# Reshaping a nanobody against an HTH HARE-type domain protein

The target was an HTH HARE-type domain-containing protein from Bacillota, possibly just one domain of it. The site combined helical surface with a short stretch of strand and nearby loops, including both chain ends.

Target sequence: MITQCEAIIEAFKELGGVQTHQEIANWVNKKYGPKWKDFSTPLADMVPVAKGGNKSSTVPDYFRVLERVERGKYRLLNDDI

Starting nanobody: EVQLVESGGGVVQPGRSLRLSCAASGFTLSNYFMHWVRQAPGKGLEWIGWIFGKNLTNYNPSLKSLVTISRDDSTNTLYLQMNSLRAEDTAIYYCARVDGDNGHGEFGYWGKGTLVTVSS

Backbone model:
């Protein structure tokens, strides 16, 4: 069974670009059903701590693959280096 | 009946390269985030990286220049390429899948592991 963090990453991969928690929630709910209620906290927590992510969150570092573009707007952290 | 079987471990000399395999059965690898993790003697688990879909990968920053994860979908096999091996890379290497039934991103499916010993 897929986790919420994994579903969120899949949504960013399929939608591309910058997304809000509502856009991510809409995609995830369409594909997997309404299994999760809150998408705003997980998106914020999926930012690496070094880039402002919540260090007290239980989201594993290996799922911290987002960057905040603006308040409430995120995209996949693209490591081109 | 999810099964993961790692292979390709052994004793190698420092500076050499090694490619590990993970044969998966009971599910299609490309539909899941697949992870490599390792455990050195007397230490906790160290996450190496994951792969999802065609080309989406993420690596432990301290290992990023030394490892590459790939997948062969025709054989449902996951690979870990390791280069410039050092004594500190001695560990049991596991492929793993996160299971949502175990909650918040814990690995619910593991292989038995394959031992890599880097020694002169």
């Amino acid at each position: 069974m897929i986790t919420q963090c994994e579903a969120i990453i899949e949504a960013f991969k399929e939608l591309g670009g910058v997304q809000t928690h509502q856009e991510i929630a809409n995609w995830v709910n369409k594909k997997y059903g309404p299994k999760w209620k809150d998408f705003s906290t997980p998106l914020a927590d999926m930012v690496p701590v070094a880039k402002g992510g919540n260090k007290s969150s239980t989201v594993p570092d290996y799922f911290r693959v987002l960057e905040r573009v603006e308040r409430g707007k995120y995209r996949l952290l693209n490591d081109d280096i | 009946e999810v099964q993961l079987v790692e292979s390709g471990g052994g004793v190698v000399q420092p500076g050499r390269s090694l490619r590990l395999s993970c044969a998966a059965s009971g599910f299609t690898l490309s539909n899941y985030f697949m992870h490599w993790v390792r455990q050195a003697p007397g230490k906790g688990l160290e996450w190496i990286g994951w792969i999802f879909g065609k080309n989406l990968t993420n690596y432990n920053p301290s290992l990023k220049s030394l490892v590459t994860i790939s997948r062969d979908d025709s054989t449902n096999t996951l690979y870990l390429q390791m280069n410039s091996l050092r004594a500190e890379d001695t560990a049991i290497y596991y492929c793993a899948r996160v299971d949502g039934d175990n909650g918040h991103g814990e690995f619910g499916y593991w292989g038995k592991g394959t031992l890599v010993t880097v020694s002169s």

All structures and outcomes here came from model predictions, not experiments. Numbering is sequential along each chain, with no antibody scheme.

At the start, binder H35, W47, W50 and F107 surrounded target Y62, while binder F33, F52 and L56 lay along the target helix bearing E6, I9, E10 and K13. Each mutant was built on the current lead and compared with it.

## N58->F

Against the target, N58->F in CDR2 made for a better predicted binder. The asparagine had hydrogen-bonded to the backbone of target Y62, whereas phenylalanine rested against target V65. Covering that nonpolar side chain probably outweighed the lost bond. This mutant became the current lead.

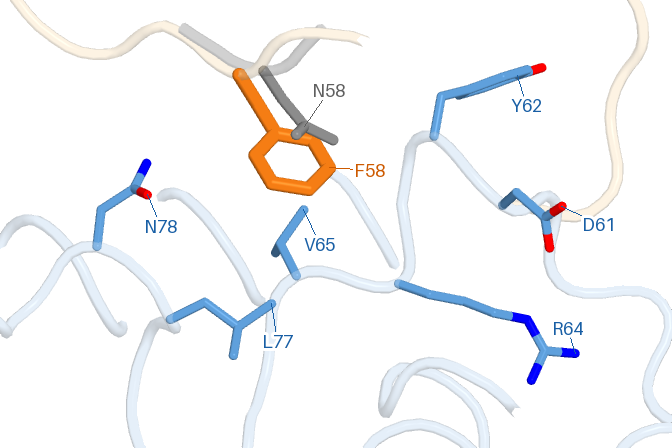
N58->F near target Y62, V65 and L77, with the old side chain gray, the new one orange and target residues blue. In every panel, a dashed line is a polar contact in that particular model; the text goes by what most predictions agree on, which may be fewer bonds.

## W50->Y and L56->W

Together, W50->Y and L56->W in CDR2 weakened predicted binding. Tyrosine kept target I9 and reached F63, but lost the packing and hydrogen bond to Y62. Tryptophan at 56 spread from target K13 onto E10 and E14. Releasing Y62 was a plausible cost, though neither mutation was isolated. Both were dropped.

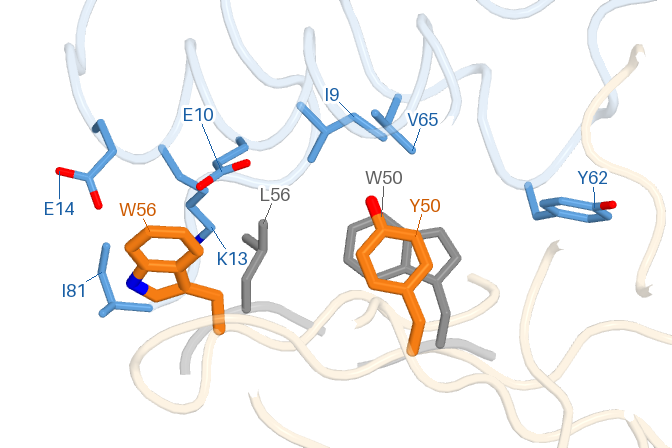
W50->Y and L56->W with target I9, E10, K13, E14 and Y62.

## H104->I

With H104->I in CDR3, predicted binding moved in no clear direction. Histidine had touched and hydrogen-bonded to target T58. Isoleucine found no lasting partner, although binder F52 picked up target K13. The current lead stood.

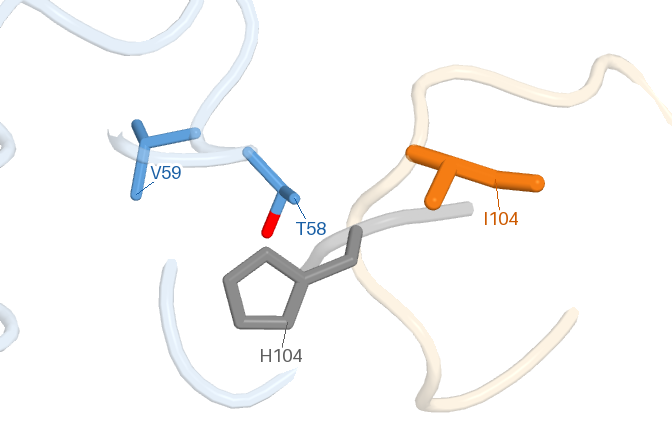
H104->I beside target T58 and V59.

## H104->N

Here H104->N kept predicted binding roughly steady. Asparagine only grazed target T58 and P60, suggesting that the histidine's hydrogen bond to T58 had been worth little. Histidine stayed.

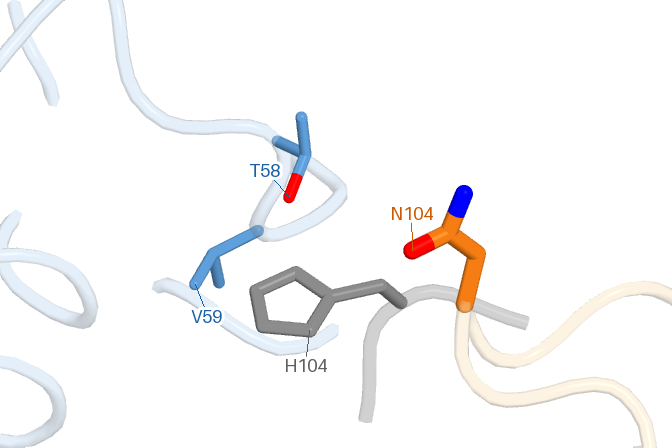
H104->N beside target T58 and V59.

## F33->L and F52->V

Introducing F33->L in CDR1 and F52->V in CDR2 gave much looser predicted binding. The two rings had covered target E6, I9 and E10. Smaller side chains may have left that helix poorly supported, but the mutant could not be placed reliably, so its contacts were unknown. It was discarded.

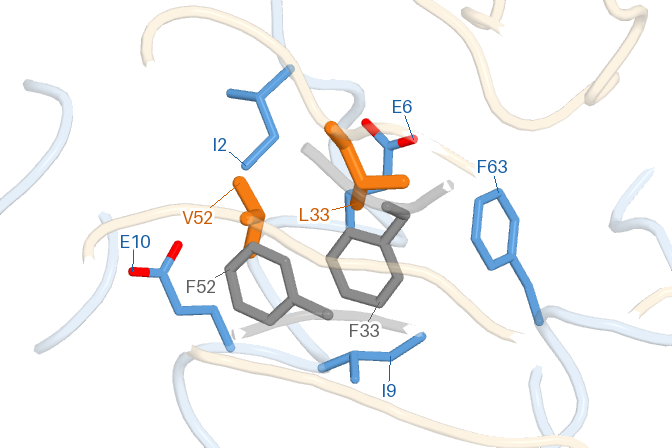
F33->L and F52->V with target E6, I9, E10 and F63.

## D101->E and G105->H

The CDR3 pair D101->E and G105->H made for an essentially unchanged binder in the prediction. Position 101 went from no stable contact to brushing target M1. Where glycine had skimmed target Y62, histidine formed a backbone hydrogen bond to it and lay against C5, V59, P60 and F63. The broader contact brought no evident benefit, and neither mutation was kept.

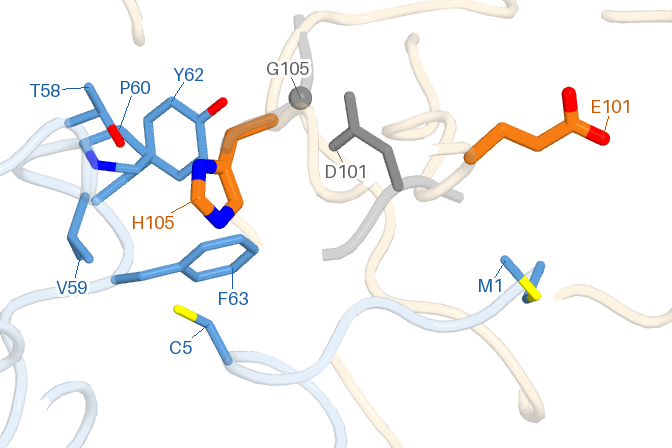
D101->E and G105->H with target M1, C5, P60, Y62 and F63.

## V98->R

V98->R in CDR3 had little effect on computed binding. Valine's packing against target Y62 gave way to a salt bridge with E6 and contact with F63. The cost of stripping water from the charges may have offset their attraction. Valine remained.

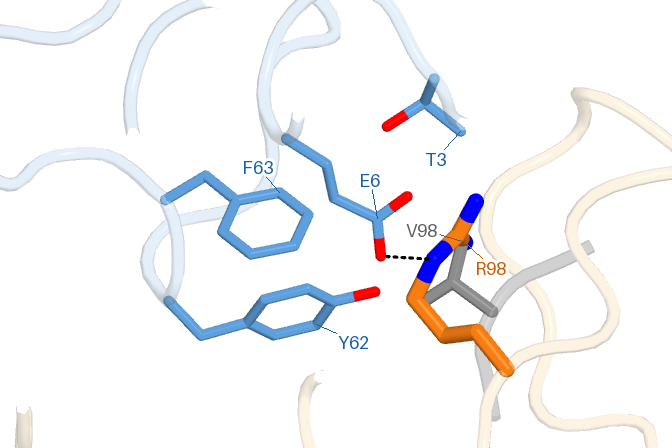
V98->R among target E6, Y62 and F63.

## H35->L and L56->I

With H35->L in CDR1 and L56->I in CDR2, predicted binding went sharply downward. Histidine had sat against target Y62 and F63, and leucine against K13. The mutant had no trustworthy bound arrangement, and I could not assign the loss to either mutation. The current lead held.

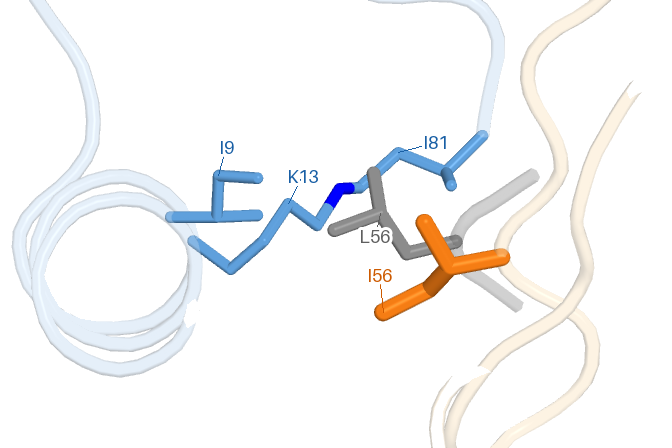
L56->I near target I9, K13 and I81.

## F33->I and F107->L

Here F33->I in CDR1 and F107->L in CDR3 greatly raised predicted binding. Isoleucine retained target E6 and I9 and added F63, while leucine kept only a trace of the ring's contact with Y62. Elsewhere, binder F52, L56 and F58 gained target K13, L76 and D79, respectively. Less bulk perhaps let CDR2 settle more closely, but the credit belonged to the pair. This mutant became the current lead.

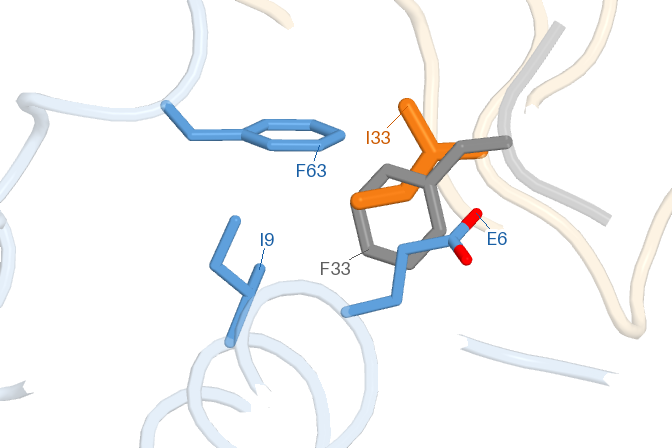
F33->I with target E6, I9 and F63.

## Y59->N

Introducing Y59->N in CDR2 gave far looser modelled binding. Tyrosine had only brushed target D79 and I81, and asparagine actually gained a backbone hydrogen bond to D79. The contacts did not explain the loss. Tyrosine was retained.

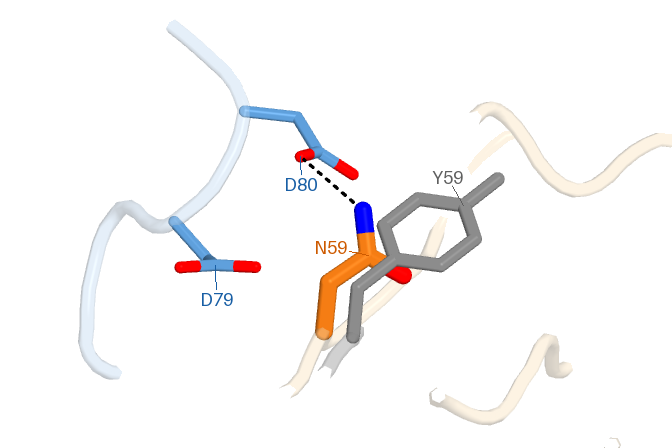
Y59->N beside target D79 and D80.

## Y59->Q

Y59->Q made for a much worse predicted binder and was set aside. Glutamine kept no consistent contact with the target. Since both amides fared badly in place of a ring that hardly met the target, I suspected that tyrosine supported the nanobody's own structure.

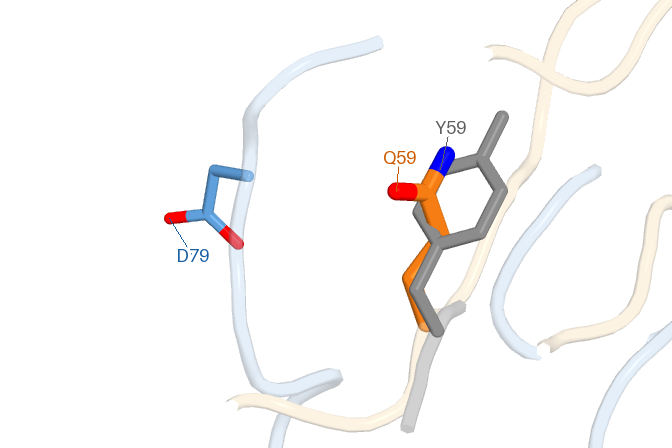
Y59->Q beside target D79.

## L56->D

L56->D severely weakened predicted binding and was rejected. Leucine had nestled against target K13 and L76, while the mutant could not be positioned with confidence. A lysine might seem to invite an acid, but its side chain is mostly hydrocarbon, and this patch probably needed nonpolar cover.

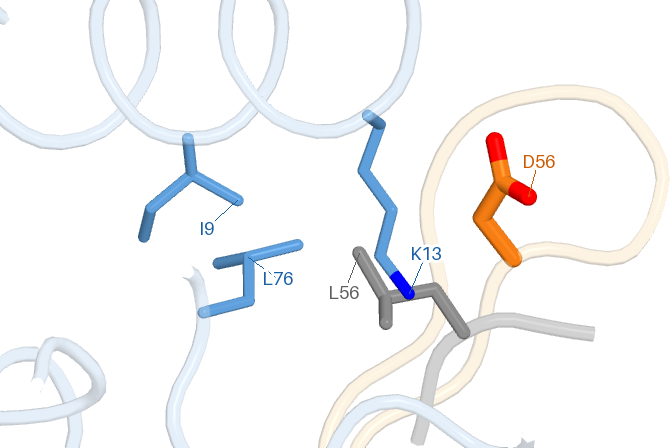
L56->D with target I9, K13 and L76.

## Y32->R

With Y32->R in CDR1, predicted binding moved upward. Tyrosine had lightly touched target M1, whereas arginine formed a salt bridge with target E6. Unlike the arginine at 98, it reached this acid while sacrificing little packing, which may explain the difference. This mutant became the current lead.

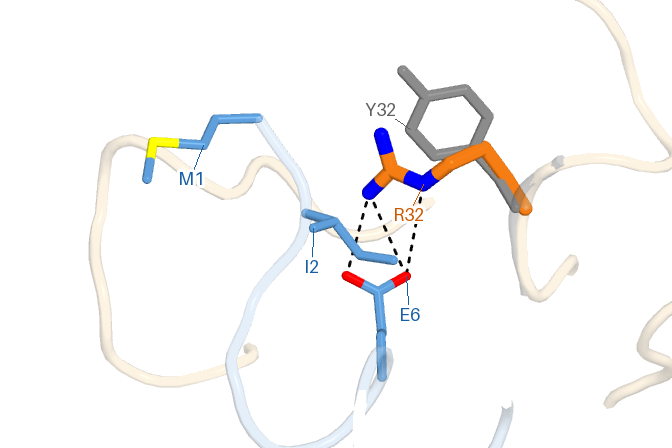
Y32->R with target M1, I2 and E6.

## H104->L

Here H104->L held computed binding about level and was not adopted. Histidine by now only skimmed target T58 and P60, and leucine did likewise, consistent with a tolerant position at the rim.

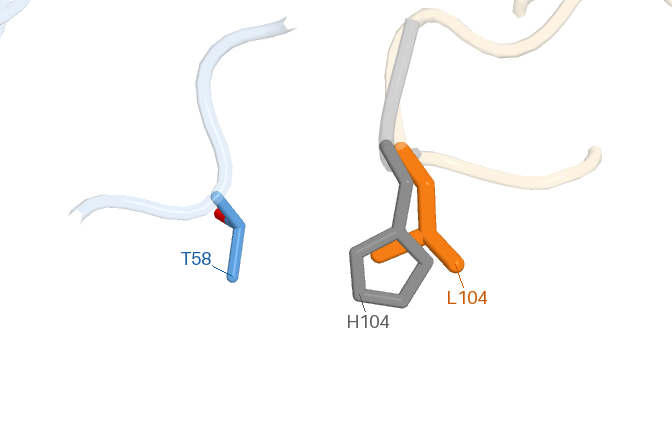
H104->L beside target T58.

## G100->N

Introducing G100->N in CDR3 gave looser predicted binding. A main-chain hydrogen bond to the backbone of target M1 was replaced by packing against that residue, although binder L107 gained a backbone hydrogen bond to target Y62. Glycine's flexibility may have permitted the original pairing, and it stayed.

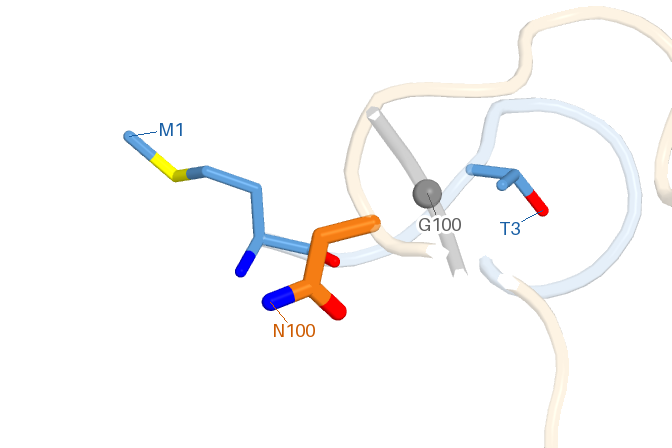
G100->N near target M1 and T3.

## L107->H

L107->H made for a worse predicted binder. Leucine's glancing contact with target Y62 disappeared. Binder V98 also lost target E6 and F63, and binder G105 lost its backbone hydrogen bond to Y62, suggesting that the polar ring unsettled CDR3. Leucine was kept.

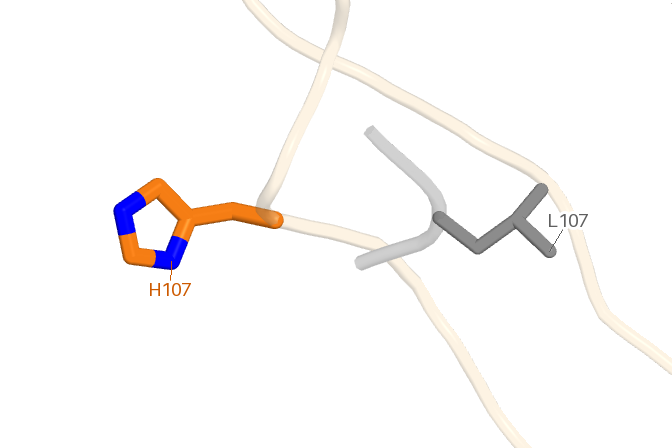
L107->H, with the old binder laid onto the new pose.

## T57->R

T57->R in CDR2 had no appreciable effect on predicted binding. A faint contact with target D79 shifted to equally faint ones with N78 and D80, and binder F58 lost its packing against D79. No salt bridge appeared despite the nearby acids. Threonine stayed.

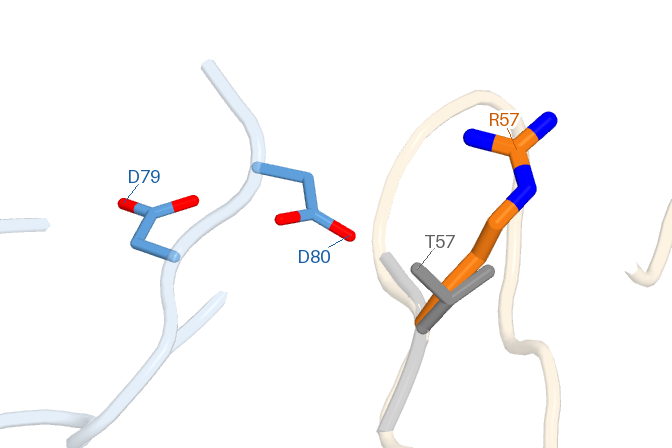
T57->R near target D79 and D80.

## The resulting nanobody

The best design carried Y32->R, F33->I, N58->F and F107->L. It was predicted to bind far better than the start, with a confidently modelled interface.

Final sequence: EVQLVESGGGVVQPGRSLRLSCAASGFTLSNRIMHWVRQAPGKGLEWIGWIFGKNLTFYNPSLKSLVTISRDDSTNTLYLQMNSLRAEDTAIYYCARVDGDNGHGELGYWGKGTLVTVSS

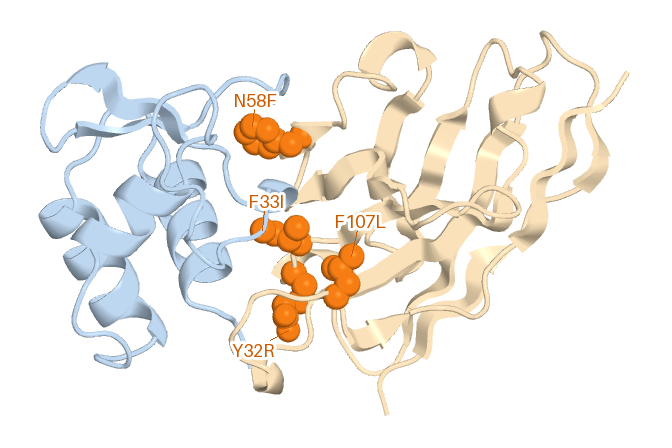
The whole final complex, with the target pale blue, the binder pale orange and side chains differing from the start as orange spheres.

## What this target wants

The predictions favored a largely aromatic and nonpolar core over target I9, Y62 and F63, supplied by binder I33, H35, W47, W50 and V98. Isoleucine at 33 with leucine at 107 was preferred to two phenylalanines. In CDR2, F52 and a nonpolar L56 covered target E10, K13 and L76, while an aromatic ring at 58 met target V65, L77, D79 and I81.

Around that core, the favored design placed positive charges where they could pair: binder R32 with target E6, and framework K64 with target D79 and D80. Glycine was preferred to asparagine at binder 100, where its backbone bonded to target M1.

The predictions argued against an acid at binder 56, amides at 59 and histidine at 107, and against the paired mutations that shrank 33 and 52 or replaced H35 or W50 along with L56. They were indifferent to the substitutions at 104 and to the mutant with extra contacts at 105, so touching more of the target was not enough by itself.